Student: The target is a PqqA binding protein from Gammaproteobacteria: MTLTVPKMNPLFRLQFEKAQGCFVLLYPEGMVKLNESAAEILQLVDGSASVDEIHKQLQHKFPQAGDIRHDIEEFLLVAQEKRWISYV

The starting binder is a nanobody, numbered sequentially along its chain: QVQLQESGGGTVQPGGSLKLSCSAAPETFSRFLLIGWFRQAPGQEREFVAGIGWRTGNTYYADSVKGRFTISRDNAMNAVYLQMNSVKAEDTAVYYCAANELSPFSRGAEDFDYWGQGTQVTVSS

The predicted pose of the binder on its target:
């Protein structure tokens, strides 16, 4: 089994909060504020795009960021550990 | 309350070496995605120097320091180190330890939530 296609855990909901000016991740006990880059990754976590596809899309969108593959993988490890995501 | 503590700053000759340390209370670093170093010279914005993924050990460097500086971690001691070699006058700055929990691929100061007080590094003959 490979960890190639992430999906959001149904207990968590990604939402933009206009009052705070940022995306948040809502869950039963509270919420987590997300910075722009974390939100960009999670917006592509749809149970259909692979990590490779997420990397390609974000690299195209942020060409000035240099190689971001490892950053994306590190974040997804943390997100999986926090149970925000799982893999198909 | 998170408290990052820098040490190791001081005066060093051009071409010399200096090692900076950043420490915190036990279990503090395990909540972070990235820990690293910024620096600020007089009249300049804070700039990213180096960072390390706490879980992975992957290292990240600004182009201006690649090959000269090495970042490392000691998970057991809850510490991060910056080995500065072949220092130049341009490396003179206040160096800040900084950390973020959830800010992937961001290298701007605005994406770091936790900061030390800073330690002065001065490169002079």
């Amino acid at each position: 089994m490979t960890l190639t296609v992430p999906k959001m855990n149904p207990l968590f909901r990604l939402q933009f909060e206009k009052a705070q000016g940022c995306f948040v991740l809502l869950y039963p006990e509270g919420m987590v504020k997300l910075n722009e880059s974390a939100a960009e990754i999670l917006q592509l976590v749809d149970g259909s795009a692979s990590v490779d596809e997420i990397h390609k899309q974000l690299q195209h969108k942020f060409p000035q960021a240099g190689d971001i593959r490892h950053d994306i993988e590190e974040f997804l490890l943390v997100a999986q550990e926090k149970r925000w995501i799982s893999y198909v | 309350q998170v408290q990052l503590q820098e040490s190791g700053g001081g005066t060093v000759q051009p071409g010399g070496s200096l090692k900076l340390s950043c420490s915190a209370a036990p279990e503090t670093f395990s909540r972070f995605l990235l820990i690293g170093w910024f620096r600020q010279a007089p009249g300049q914005e804070r700039e990213f120097v180096a960072g390390i993924g706490w879980r992975t050990g992957n290292t990240y460097y600004a182009d201006s320091v690649k090959g000269r500086f090495t970042i490392s971690r000691d998970n057991a001691m809850n510490a991060v180190y910056l080995q500065m070699n072949s220092v130049k006058a341009e490396d003179t700055a206040v160096y800040y330890c900084a950390a973020n929990e959830l800010s992937p691929f961001s290298r701007g100061a605005e994406d770091f939530d936790y900061w030390g007080q800073g330690t002065q590094v001065t490169v002079s003959s």

How does it sit?

Tutor: The structures and outcomes here are all computed, so they are plausible but untested. CDR3 lies against a largely helical surface, with P104 and F105 on a patch that includes target S37, I41, F62, I72 and F75, and R107 paired with target D71. In CDR2, T56, N58 and Y60 hydrogen-bond to target E74, while R55 forms a salt bridge with target E81. L33 in CDR1 also rests on E74.

Student: Does the binder attach better after Y60->A and S106->R?

Tutor: No, it is predicted to attach less well, with no reliable placement. Alanine cannot keep Y60's packing on target D71 or its hydrogen bond to E74, and bulky arginine replaces a serine bonded to target S37. Either edit could be responsible.

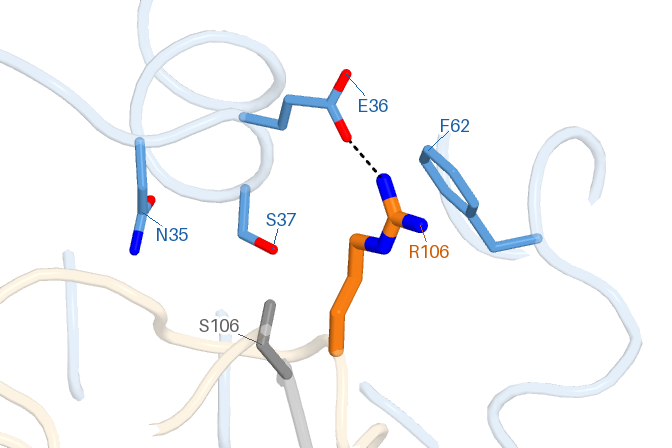
S106->R near target N35, E36, S37 and F62, with the old side chain gray, the new one orange and target residues blue. These views use one predicted model apiece and draw its polar contacts as dashes; only those that persist from model to model count as bonds in the text.

Student: Which direction does affinity move with R55->W and N58->R?

Tutor: Downward, in the model, which finds no convincing pose. Tryptophan cannot form R55's salt bridge with target E81, and N58's hydrogen bond to target E74 is also at stake. Their effects cannot be separated.

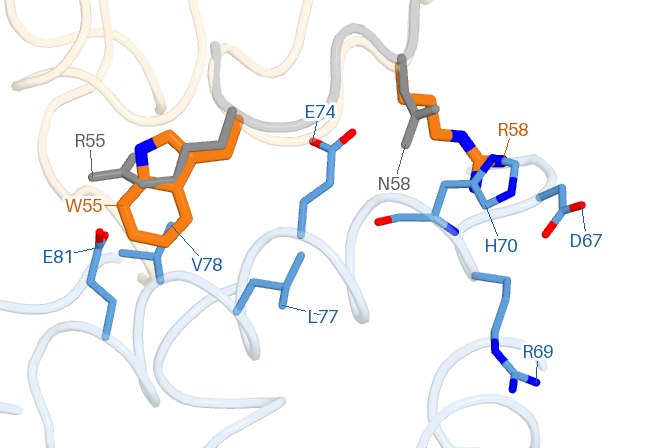
R55->W and N58->R, laid onto the earlier pose, near target H70, E74, V78 and E81.

Student: Suppose F105->P were present. Would this be a poorer binder?

Tutor: Yes, a poorer one is predicted, and its position becomes uncertain. F105 nestles among target I41, F62, I68 and I72. Proline probably fills too little of that hydrophobic pocket, and it constrains the backbone.

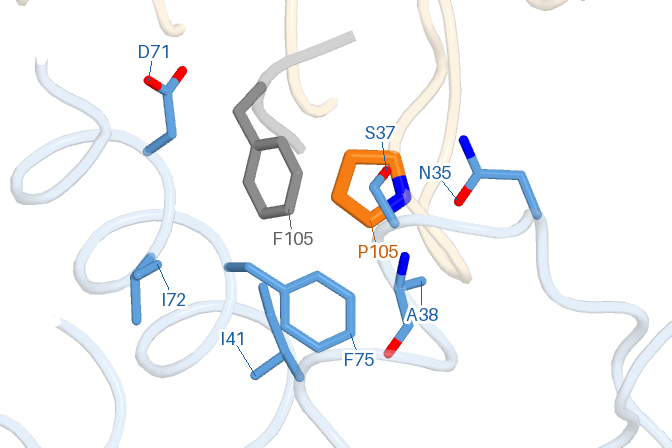
F105->P, laid onto the earlier pose, near target S37, I41 and I72.

Student: Do P104->L and F105->S strengthen, weaken or preserve binding?

Tutor: They weaken it, by this estimate, leaving no dependable pose. Small, polar serine seems a poor substitute for the aromatic ring, though leucine also removes the proline lying on target A38, I41 and F75.

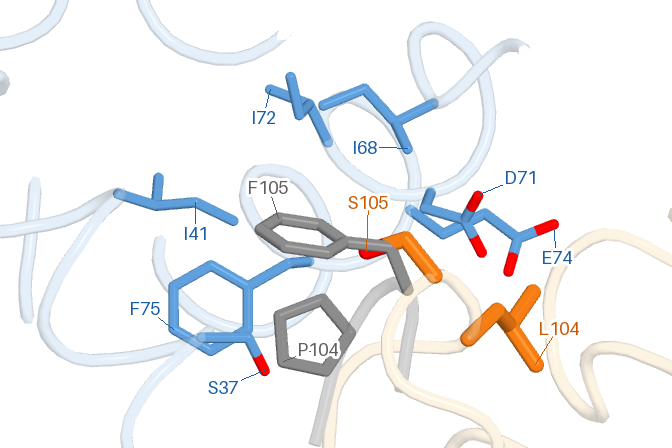
P104->L and F105->S, laid onto the earlier pose, near target I41, I72 and F75.

Student: Would P104->K alone make the binder worse or better?

Tutor: Worse, the prediction says, again without a settled pose. P104 packs closely and its backbone hydrogen-bonds to target S37. A long, charged lysine may not suit that snug spot.

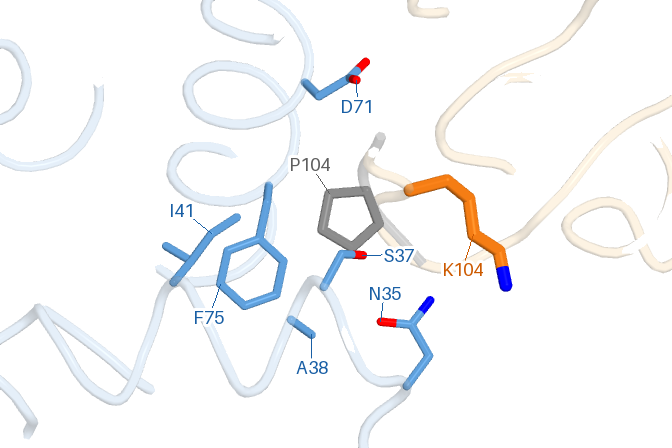
P104->K near target S37, A38, I41 and F75.

Student: Does it attach better after P104->M?

Tutor: No, less well in the model, which cannot place it reliably. Methionine is uncharged, so charge alone is unlikely to explain position 104. Proline's compactness, or its shaping of the loop, may matter more.

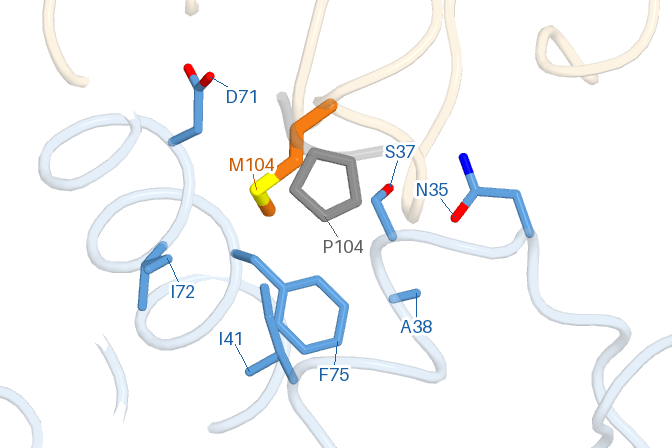
P104->M near target S37, A38, I41 and F75.

Student: Where does affinity go with L33->A?

Tutor: Upward, as predicted, making this the best design so far. Leucine presses on target E74, whereas alanine only grazes E74 and V78. CDR3 resettles: L102 gains packing on target F75 and a backbone hydrogen bond to N35, and F105 gains one to target S37. S103 loses its bond to target N35, and P104 its packing on target S37 and A38. Removing bulk may let the loops seat better.

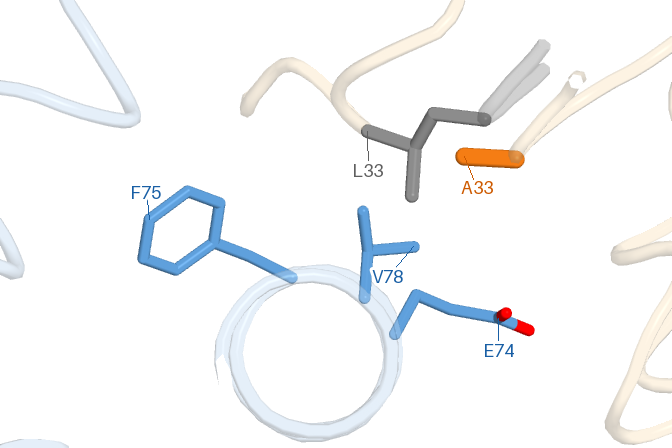
L33->A near target E74, F75 and V78.

Student: Suppose R31->S and S106->G were added. Would it be poorer?

Tutor: No, it is expected to be better, and both edits join L33->A in the best design so far. Neither position steadily contacts the target just before or after, and N58 loses its hydrogen bond to target E74. The contacts do not explain the gain or show which edit supplies it.

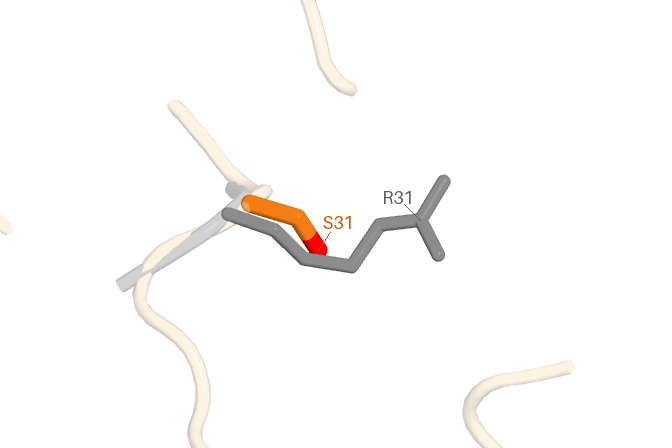
R31->S, with no target residue close enough to draw.

Student: What is your estimate for Y60->R?

Tutor: It strengthens binding greatly, by this estimate, and is carried forward. Tyrosine at this stage lies against target H70 and hydrogen-bonds to E74. Arginine instead forms a salt bridge with target D71, while the backbones of binder W54, R55 and T56 gain hydrogen bonds to target E74. Positive charge suits this acidic helix, and the exchange may let CDR2 close around E74.

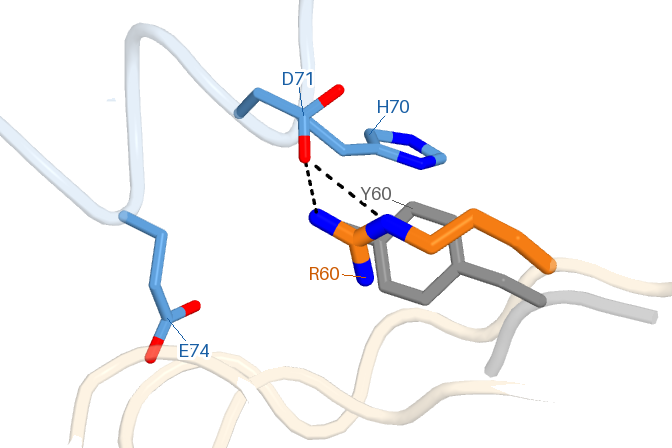
Y60->R near target H70, D71 and E74.

Student: Would R60->K make it worse or better?

Tutor: Neither, in the model, so arginine stays. Lysine keeps the salt bridge with target D71 and adds a hydrogen bond to the backbone of target D67, with small gains and losses elsewhere. The shared positive charge appears to be what counts.

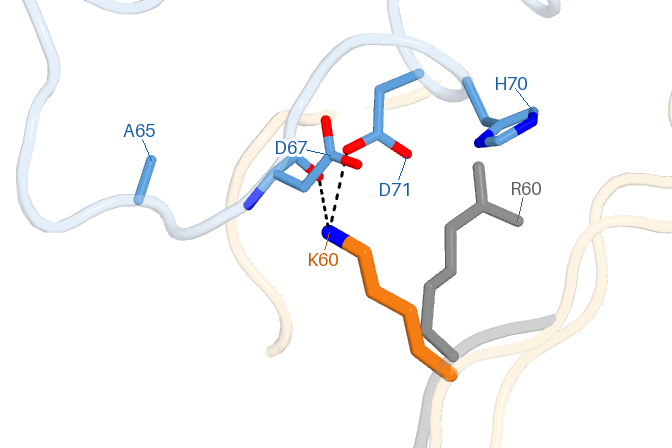
R60->K near target D67, H70 and D71.

Student: Does it attach better after A33->M and W54->K?

Tutor: No, it is predicted to attach far less well. Methionine packs against target E74, F75 and V78, and lysine keeps position 54's backbone bond to E74, but S103 loses its hold on target D71. Renewed bulk at 33 may unseat CDR3, consistent with alanine beating leucine, although losing the tryptophan could also matter.

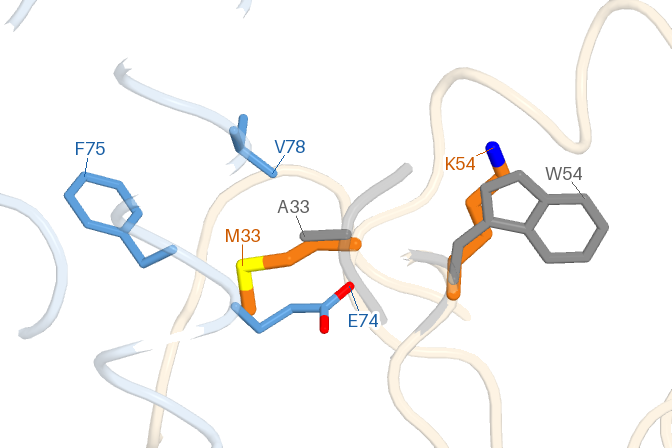
A33->M and W54->K near target E74, F75 and V78.

Student: Which way does affinity move with R55->Y and N58->H?

Tutor: Sharply downward, by prediction. Tyrosine keeps the backbone bond to target E74 and still touches V78, but loses arginine's salt bridge with E81 and packing on L77. Histidine rests on target H70 as asparagine does. That makes position 55 the likelier cause, though it is not isolated.

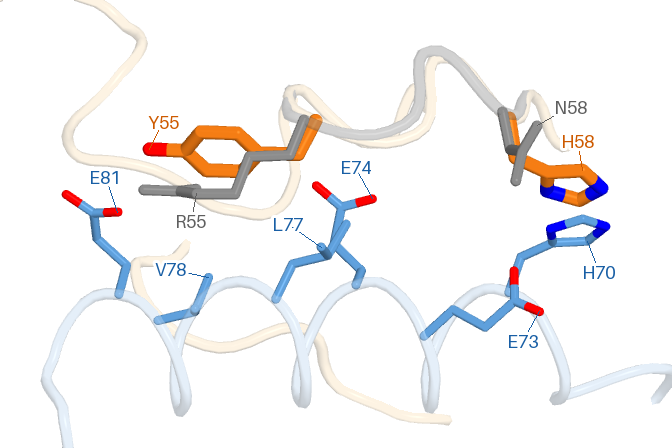
R55->Y and N58->H near target H70, E74, L77, V78 and E81.

Student: Suppose E101->Y and P104->E were present. Would it be poorer?

Tutor: Yes, much poorer in the model, with no trustworthy pose. In the best design so far, E101 only brushes target V78, and P104 only brushes target N35, S37 and D71. Losing proline may distort the loop, or the new glutamate may repel D71, but the tyrosine could contribute too.

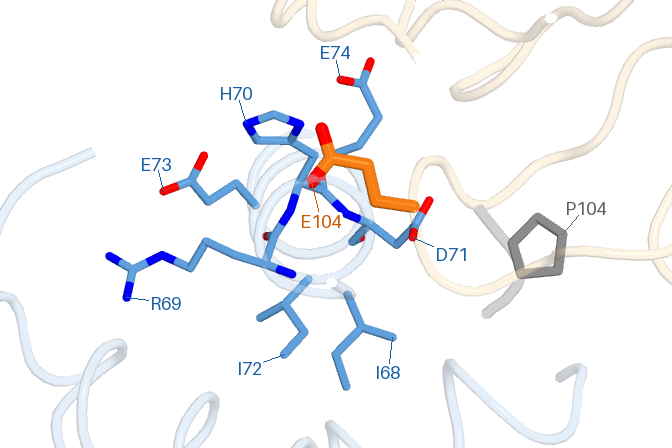
P104->E, laid onto the earlier pose, near target H70, D71 and E74.

Student: Does N58->Y strengthen, weaken or preserve binding?

Tutor: It preserves it, by this estimate, and asparagine stays. Both side chains rest on target H70. R55 gains a salt bridge with target E74, while CDR3 loses some packing, and these changes may cancel. Position 58 seems tolerant of a larger residue.

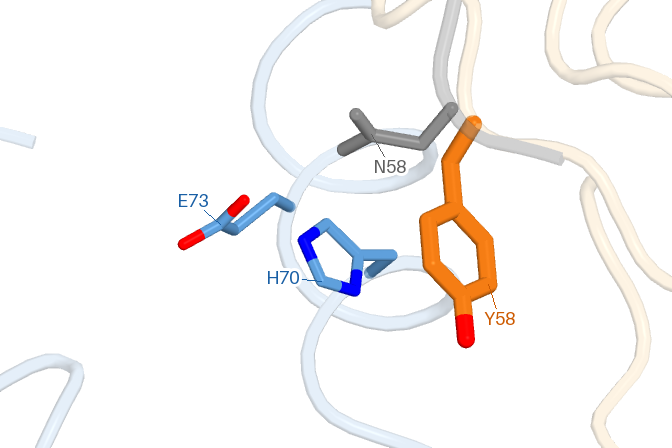
N58->Y near target H70 and E73.

Student: Would G53->D and R60->N make it worse or better?

Tutor: Far worse, the model predicts, and it cannot settle on a pose. Aspartate puts negative charge where glycine skims target E74, and neutral asparagine cannot keep the salt bridge with target D71. Either could be damaging.

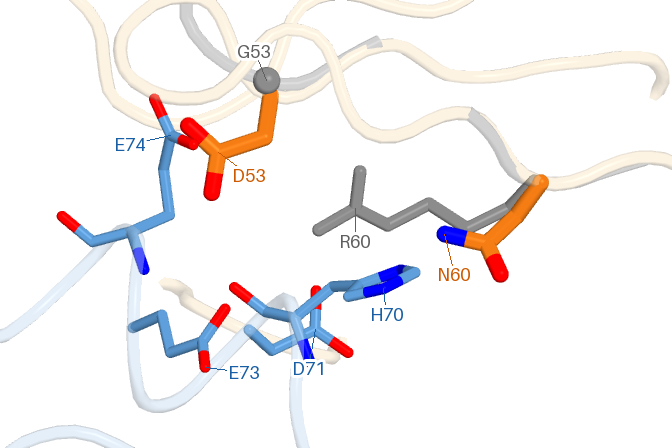
G53->D and R60->N, laid onto the earlier pose, near target D71, E73 and E74.

Student: Does it attach better after N100->G?

Tutor: No, it is expected to attach far less well. N100 makes only light contact with target N35, and glycine makes no steady contact. Yet L102 loses its backbone hydrogen bond to N35, suggesting that the asparagine supports CDR3's shape.

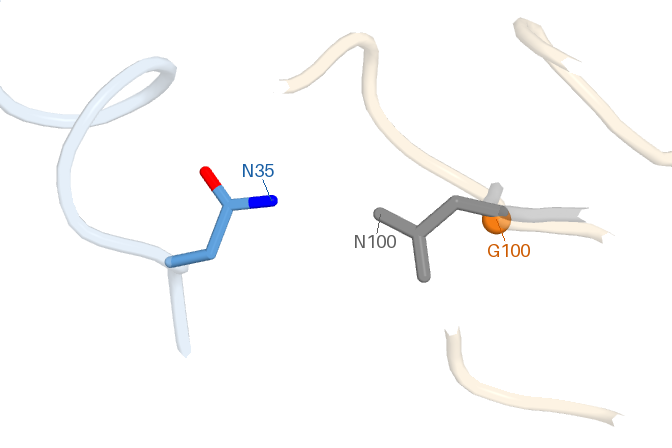
N100->G near target N35.

Student: Which design is best overall?

Tutor: The one carrying R31->S, L33->A, Y60->R and S106->G. It is predicted to bind far better than the start, with a confidently modelled interface: QVQLQESGGGTVQPGGSLKLSCSAAPETFSSFALIGWFRQAPGQEREFVAGIGWRTGNTRYADSVKGRFTISRDNAMNAVYLQMNSVKAEDTAVYYCAANELSPFGRGAEDFDYWGQGTQVTVSS

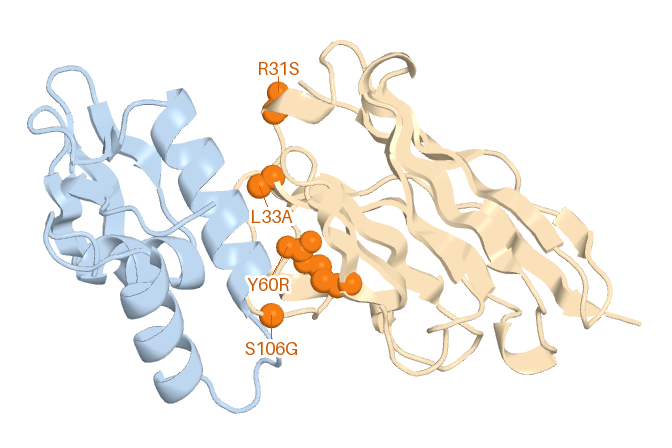
The final complex, target pale blue and binder pale orange, with side chains that differ from the start as orange spheres.

Student: What does this target want from a binder?

Tutor: The predictions favor positive charge facing its acidic helix: arginine or lysine at binder 60, alongside R107, for target D71, and arginine at 55 for target E81. The backbone of binder 54 to 56 holds target E74, apparently helped by a small side chain at 33.

In CDR3, they favor aromatic F105 in the pocket around target I41, F62, I68 and I72, hydrophobic L102 against target F75 and W84, and S103 hydrogen-bonded to target D71. P104 and N100 are worth keeping despite their light contact, probably for loop shape, while binder 58 allows some freedom.

They argue against shrinking F105 or replacing P104 or N100. Less certainly, because those edits come in pairs, they also disfavor restoring bulk at 33, removing the charge at 55 or 60, and adding acidic side chains beside target D71 and E74.